A binder for this site on the carrier domain-containing protein from Streptosporangiaceae had to solve two chemical problems at once. The surface presented leucine, isoleucine, valine and proline side chains, which tend to favor burial, next to aspartate and glutamate carboxylates, which are costly to take out of water. The designs described here were variants of an 89-residue helical minibinder. Binding was never measured, and all structures and outcomes were computed predictions.

Target sequence: MQDSVETTLPGRLAVMVAAATDDQISADDVLAGEHSLAALGVTSLSLIRLVDAIEDEFGVDVDPGLVDDFANLVADVAGRLR

Starting binder: SRLEEIRRKVEELSPRERLIYIAFYARDLAKVLRRYAEPGEKDRDRAIEQARRHPEGREVVDELFAAARLFGEELFREFLEIVREALEQ

Predicted complex (target, then binder):
Amino acid sequence: MQDSVETTLPGRLAVMVAAATDDQISADDVLAGEHSLAALGVTSLSLIRLVDAIEDEFGVDVDPGLVDDFANLVADVAGRLR
Amino acid sequence: SRLEEIRRKVEELSPRERLIYIAFYARDLAKVLRRYAEPGEKDRDRAIEQARRHPEGREVVDELFAAARLFGEELFREFLEIVREALEQ
């Protein structure tokens, strides 16, 4: 697997999570997959920024029941893009 | 009813999940306010009043308030605070 973070959907979403937190949380921490976004410290305001960024980038609106688990978030976005 | 469905859902949600749904309701309200309130209005309460002057805006605002209130007073206050912060950006 030679994809860079910027070229894969999980990598792109992880960068967007980091950006939504003004880089208080790194994309690498998100990709590690060990913790929910809440456990990483993503605030409700950062979640709104993330959801807005996803809508702007991909044109999709994510399920609030899936957003706090990064793997579920990636799957939700991927499913809406097909 | 729709509100009864939401009430039952709230009872099944963890505290973190309840906060996430509240944040989504707040995001939806902020979008309605940007659509129906005066352009550039940053004050949450004025924006709500302005949006409620439109029949479609009033309906959505009132439904979001009703849904958010089902989460309890503490989370309803958080919903309002998130909306205020979103408008000030």
């Amino acid at each position: 697997m030679q994809d860079s973070v910027e070229t894969t959907l999980p990598g792109r979403l992880a960068v967007m999570v980091a950006a939504a937190t003004d880089d208080q949380i790194s994309a690498d921490d998100v990709l590690a997959g060990e913790h929910s976004l809440a456990a990483l410290g993503v605030t409700s305001l950062s979640l709104i920024r993330l959801v807005d960024a996803i809508e702007d980038e991909f044109g999709v609106d994510v399920d609030p029941g899936l957003v706090d688990d990064f793997a579920n978030l990636v799957a939700d976005v991927a499913g809406r893009l097909r | 009813s729709r509100l009864e469905e939401i009430r039952r859902k709230v009872e099944e949600l963890s505290p973190r999940e309840r906060l996430i749904y509240i944040a989504f309701y707040a995001r939806d309200l902020a979008k309605v306010l940007r659509r129906y309130a005066e352009p550039g209005e940053k004050d949450r309460d004025r924006a709500i009043e302005q949006a409620r002057r439109h029949p479609e805006g009033r309906e959505v605002v009132d439904e979001l308030f009703a849904a958010a209130r089902l989460f309890g007073e503490e989370l309803f206050r958080e919903f309002l605070e998130i909306v205020r912060e979103a408008l000030e950006q």

The starting binder engaged the target mainly through helix 2. Its I20, Y21 and F24 gathered around target P64, while R16, R27 and K31 paired with acidic target residues, and I82 reached in from helix 5. Each round made one or two edits to the parent sequence, meaning the best binder up to that point.

Round 1 tested R27I+I82L. Binder R27 had rested against target I48 and V51 and formed salt bridges with target D52, E55 and D61, while binder I82 had touched target I48. Predicted binding with R27I+I82L worsened. I27 kept the nonpolar contacts but none of the salt bridges, and L82 touched target S44 as well as I48. Lost charge pairing was a plausible cause, although this round alone could not separate the edits.

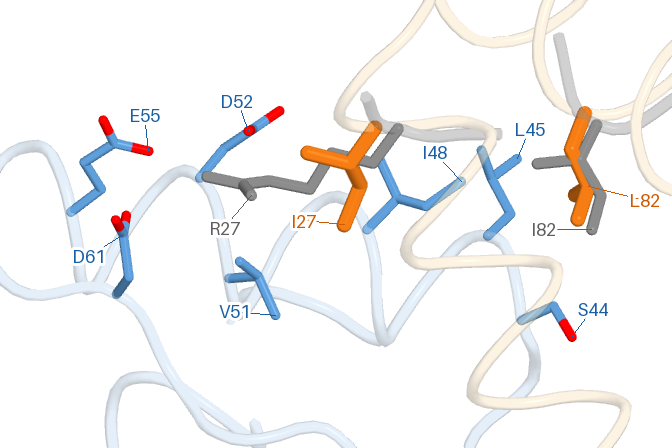
Binder edits R27I+I82L near target S44, I48, D52, E55 and D61, with old side chains in gray, new ones in orange and target residues in blue. Here and below, any dashes link polar atoms that lie close in one sampled model; some don't hold up in repeat predictions, and the text doesn't count them.

Round 2 made R16W, replacing an arginine that lay against target A38 and formed a salt bridge with target D68. When R16W was applied, computed binding went down. The tryptophan retained both neighbors, hydrogen-bonded to target D68 and also reached target T43 and L47. Broader contact and a neutral hydrogen bond apparently did not repay the loss of the ion pair.

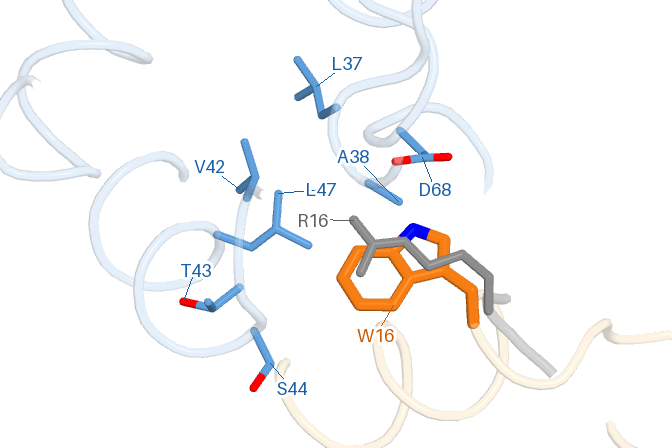
Binder edit R16W with target A38, T43, L47 and D68.

Round 3 placed R16I at the same position beside target A38 and D68. Incorporating R16I was predicted to reduce affinity sharply. The binder could not be placed reliably, so no new contacts could be assigned. Isoleucine offers a carboxylate neither a charge nor a hydrogen bond, which may explain why it fared worse than tryptophan.

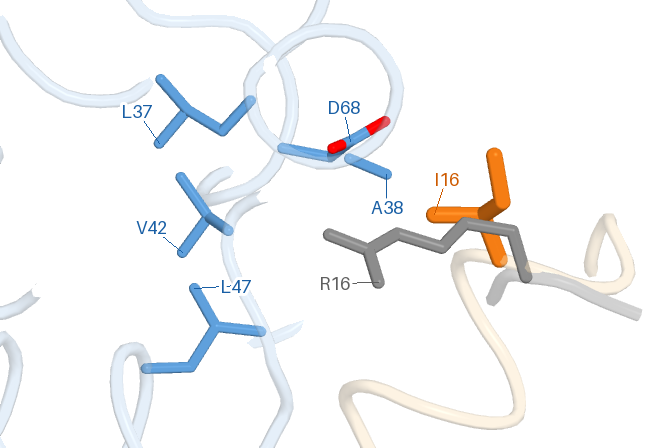
Binder edit R16I with target A38, L47 and D68.

Round 4 tested I82L alone, at the helix 5 contact with target I48. The I82L mutant looked like an improvement in the prediction and became the parent sequence. L82 touched both target S44 and I48, while binder R16 lost its packing against target D68 but kept the salt bridge. Moving the side-chain branch away from the backbone probably improved the fit. The result also pointed to R27I as the liability in round 1.

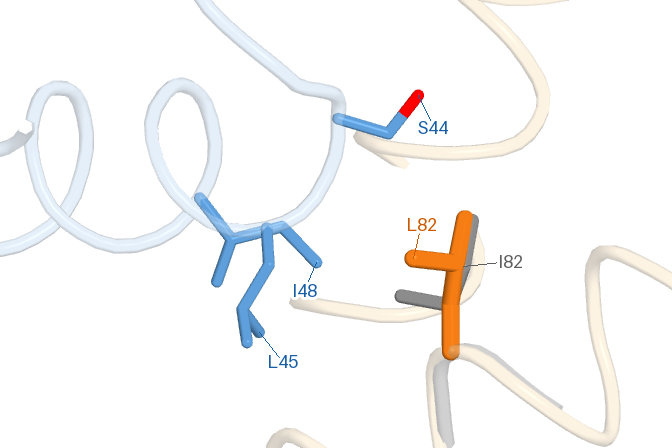
Binder edit I82L with target S44, L45 and I48.

Round 5 introduced R27Y at the arginine that bridged target D52, E55 and D61. Carrying R27Y, the binder was predicted to be severely impaired in binding relative to the parent sequence. No dependable bound arrangement emerged. A neutral, rigid ring presumably could not replace a flexible cation among three carboxylates.

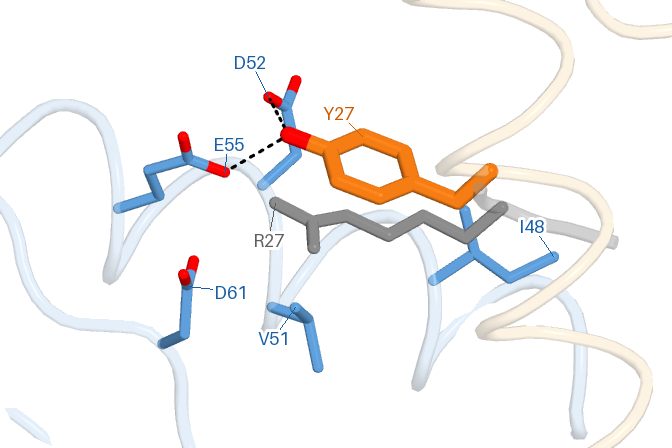
Binder edit R27Y with target I48, V51, D52, E55 and D61.

Round 6 combined F24W+L82V. Binder F24 had sat among target V51, V62, D63, P64 and V67, and binder L82 against target S44 and I48. When placed in the parent sequence, the pair shifted modelled binding very unfavorably, and the geometry of the complex became uncertain. The indole may have been too large, or valine too short, but neither edit was tested alone.

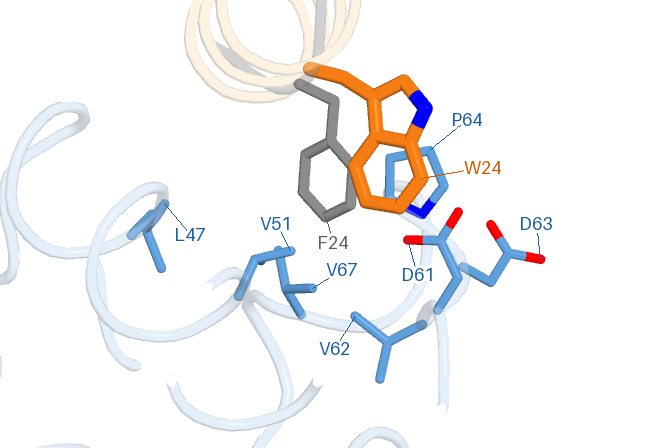
Binder edit F24W with target V51, V62, D63, P64 and V67.

Round 7 tested L19D+V83I. Binder L19 had only grazed target S44, and binder V83 had made no persistent target contact. Predicted binding with L19D+V83I held about level, and the edits were not retained. Both positions remained peripheral, although binder L82 gained a contact with target L45. The new charge was probably tolerated because position 19 lay at the rim of the interface.

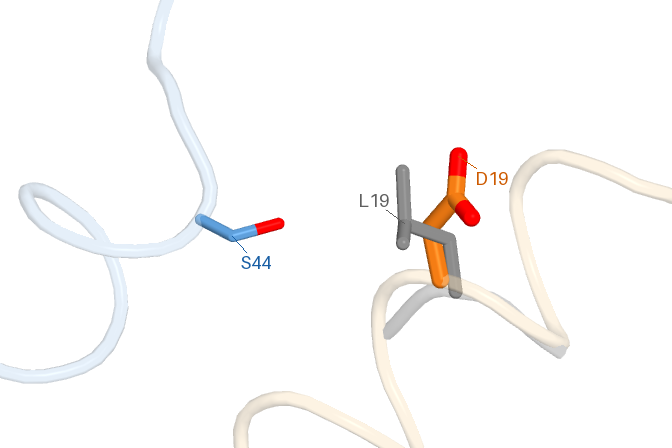
Binder edit L19D with target S44.

Round 8 made E85A, shortening a helix 5 glutamate that leaned on target L45. With E85A applied, computed binding went up, and the edit joined I82L in the parent sequence. A85 still touched target L45, so the gain did not reflect a new partner. Alanine may have helped by removing a carboxylate from beside a leucine, easing repulsion from an acidic target or stabilizing the helix.

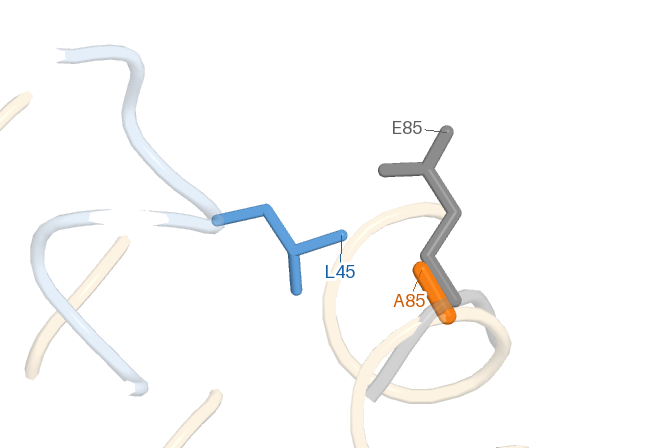
Binder edit E85A with target L45.

Round 9 tested R27Y+R34G, changing both the arginine paired with target D52, E55 and D61 and one that merely brushed target D52. Incorporating the pair was expected to reduce affinity greatly, and no trustworthy complex was obtained. R27Y had been enough for a large loss in round 5, so any additional cost of glycine in helix 2 could not be judged.

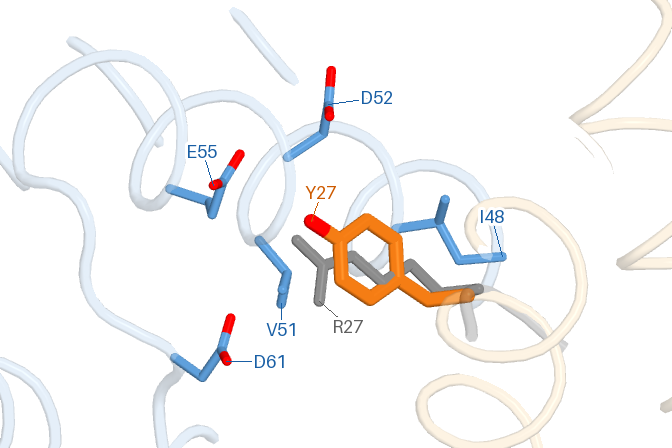
Binder edit R27Y beside target D52, E55 and D61.

Round 10 applied R27Y alone to the parent sequence containing A85, again replacing the arginine that spanned target I48, V51 and the three carboxylates. The mutant looked like a large step backward in predicted binding. This time contacts could be assigned: Y27 lay against target I48, V51 and D52 and hydrogen-bonded to target D52 and E55. That packing and hydrogen bonding together fell so far short suggested a need for the positive charge itself.

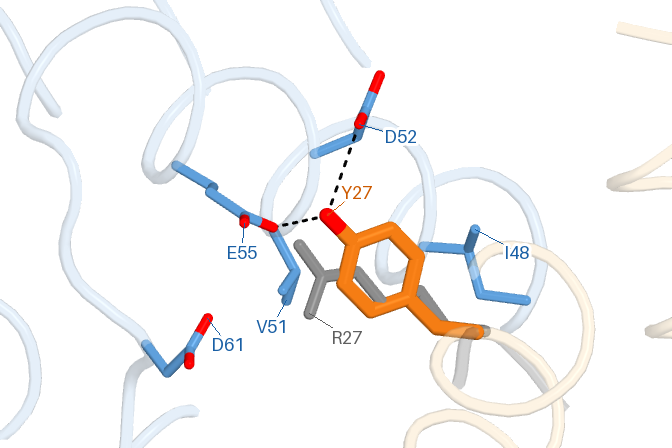
Binder edit R27Y among target I48, V51, D52, E55 and D61.

Round 11 introduced A23W at a helix 2 alanine that touched target S44. Carrying A23W, the binder was greatly impaired in computed binding, and its position on the target was unresolved. Position 23 lay on the contact face between binder I20 and R27, where an indole probably had too little room.

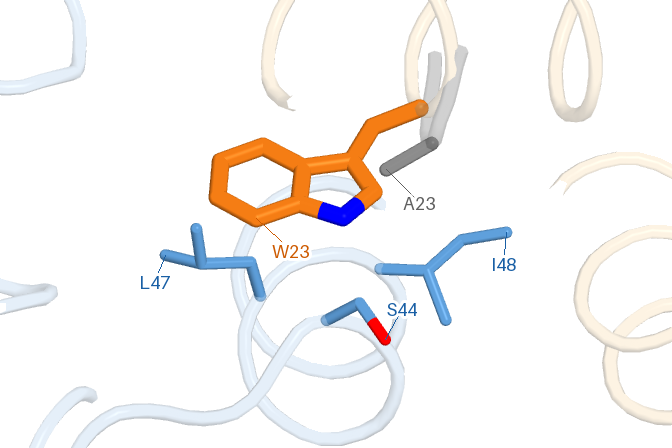
Binder edit A23W with target S44, L47 and I48.

Round 12 made V32G at a helix 2 position with no lasting target contact. V32G, when placed in the parent sequence, left predicted binding about where it was and was not carried forward. G32 was likewise out of contact. Glycine usually destabilizes helices, but no such cost was evident in this comparison.

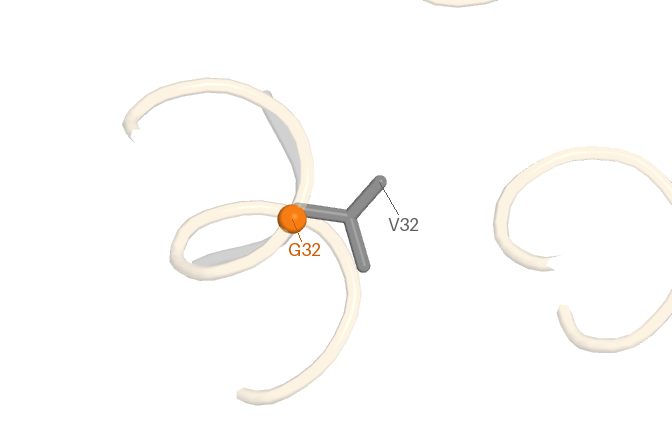
Binder edit V32G, with no target residue near enough to be drawn.

Round 13 combined Y21H+E88A. Binder Y21 had rested on target P64, whereas binder E88 had no regular partner on the target. Modelled binding with Y21H+E88A held roughly steady, and the parent sequence was kept. H21 still met target P64, and A88 remained uninvolved. A smaller aromatic ring appeared sufficient to cover the proline.

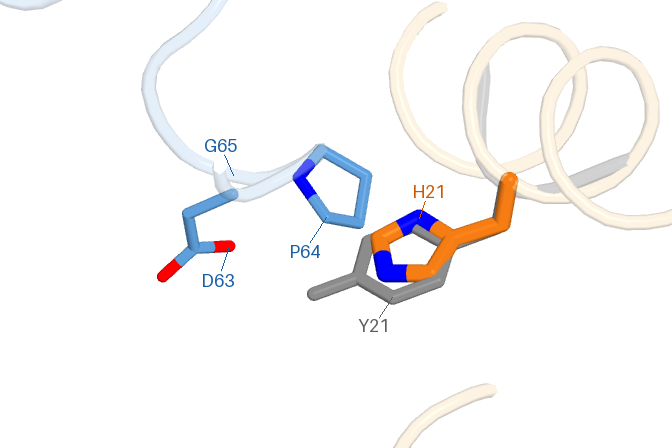
Binder edit Y21H with target D63, P64 and G65.

Round 14 tested I20H+A26F. In the parent sequence, I20 contacted target P64 and D68, and A26 only skimmed target I48. Incorporating I20H+A26F was predicted to reduce affinity severely, and no credible binding mode remained. Burial of a polar imidazole at position 20 or crowding by phenylalanine at position 26 could each have been responsible.

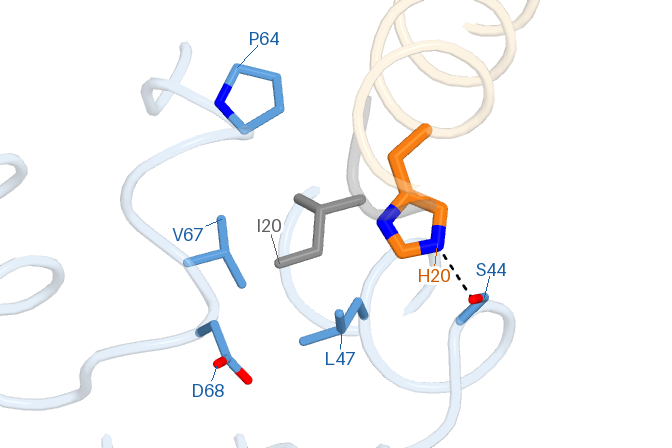
Binder edit I20H with target L47, P64, V67 and D68.

Round 15 made I6L+E49D in binder helices 1 and 3, where neither original residue consistently met the target. The mutant looked about equivalent to the parent sequence in computed binding and was set aside. Neither replacement engaged the target, consistent with conservative changes outside the interface having little influence.

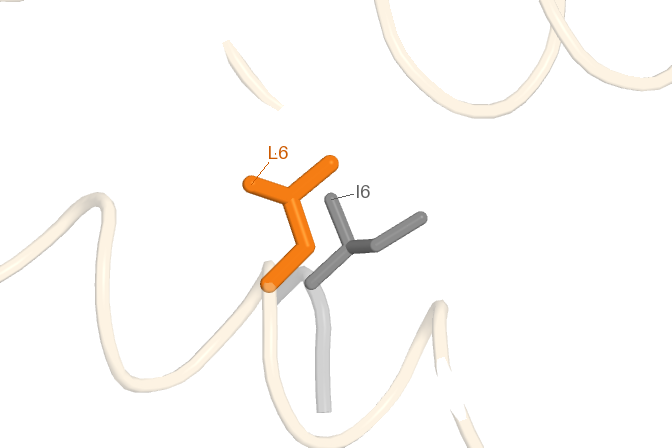
Binder edit I6L, with no target residue close enough to appear.

Round 16 introduced L82M at the leucine that covered target S44 and I48. When L82M was applied, predicted binding went down. M82 held no stable contact, binder I20 lost target P64, and binder F24 lost target V62 and D63. In exchange, binder R16 gained packing against target D68 and a hydrogen bond to the backbone of target V42, and binder L19 settled against target S44. The flexible methionine probably seated helix 5 less well, with effects that spread to helix 2.

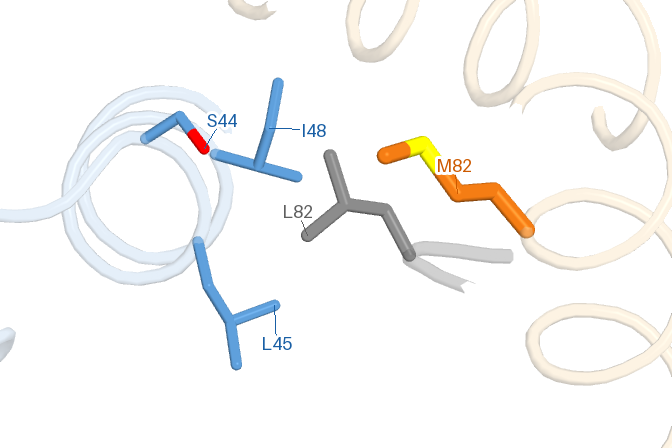
Binder edit L82M with target S44, L45 and I48.

Round 17 combined L19E+A86V. Binder L19 had marginal contact with target S44, and binder A86 touched target I48. Carrying both edits, the binder was improved in predicted binding and became the parent sequence. E19 and V86 kept the same neighbors. Elsewhere, binder I20 gained target V67, binder A23 gained target I48 and binder E78 hydrogen-bonded to target S44, while binder F24 lost target D63. Valine may have filled the space beside target I48 more fully, but the gain could be assigned only to the pair.

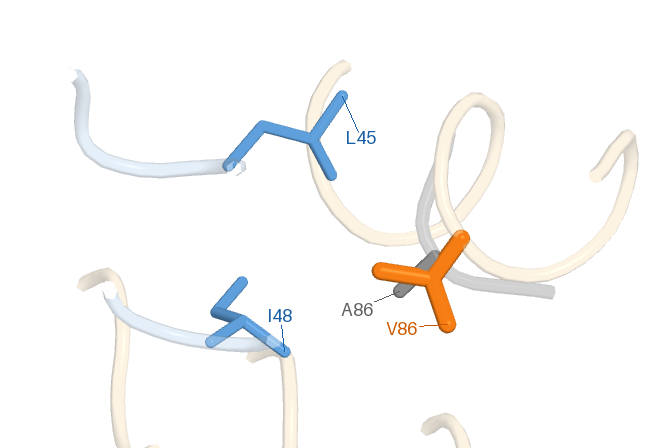
Binder edit A86V with target L45 and I48.

Round 18 made F24N, replacing the ring that sat among target V51, V62, P64 and V67. F24N, when placed in the parent sequence, shifted computed binding very unfavorably. N24 made no sustained contact, and the binder moved on the target. Binder R16 lost its salt bridge to target D68, binder I20 its packing against target L47, and binder Q89 its hydrogen bond to target R49. The phenyl ring thus appeared to anchor the interface in a way that a small amide could not.

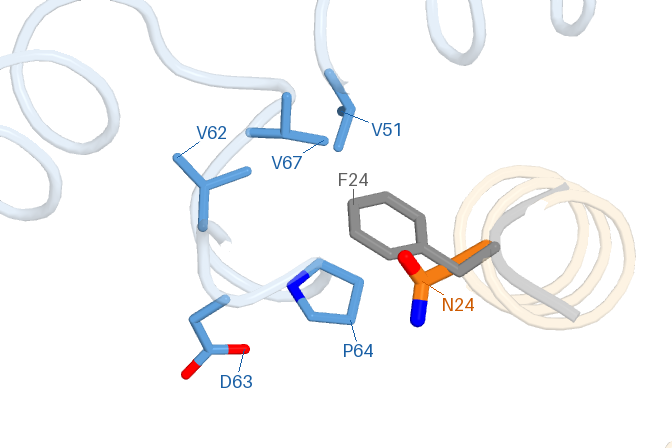
Binder edit F24N with target V51, V62, P64 and V67.

The best design overall was that of round 17, which carried L19E+I82L+E85A+A86V. It ranked far above the starting binder in predicted binding, and its interface was modelled with confidence.

Final binder: SRLEEIRRKVEELSPREREIYIAFYARDLAKVLRRYAEPGEKDRDRAIEQARRHPEGREVVDELFAAARLFGEELFREFLELVRAVLEQ

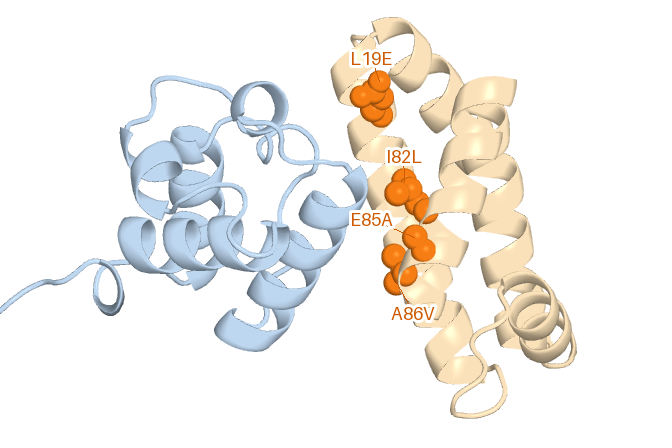
The final complex, with the target in pale blue, the binder in pale orange and the side chains that differ from the start as orange spheres.

Taken together, the predictions favored a nonpolar center on binder helix 2, flanked by positive charges. Phenylalanine at position 24 fitted among target V51, V62, P64 and V67, with isoleucine at 20 alongside and a small residue at 23. Either tyrosine or histidine at 21 covered target P64. Arginine was preferred at 27, facing target D52, E55 and D61, and at 16, facing target D68. Binder K31 added a salt bridge to target E55 but was never varied. On helix 5, the predictions favored compact nonpolar side chains against target L45 and I48: leucine over isoleucine or methionine at 82, alanine over glutamate at 85, and valine at 86, which was tested only together with L19E. Hydrogen bonds from binder E78 and Q89 to target S44 and R49, respectively, bordered this patch.

Edits away from the contact face made little predicted difference. The changes to avoid were a neutral residue at 16 or 27, even one that added packing or hydrogen bonds, a bulky ring at 23, and a small polar side chain at 24. F24W+L82V and I20H+A26F were also strongly disfavored in the predictions, though they could be judged only as pairs.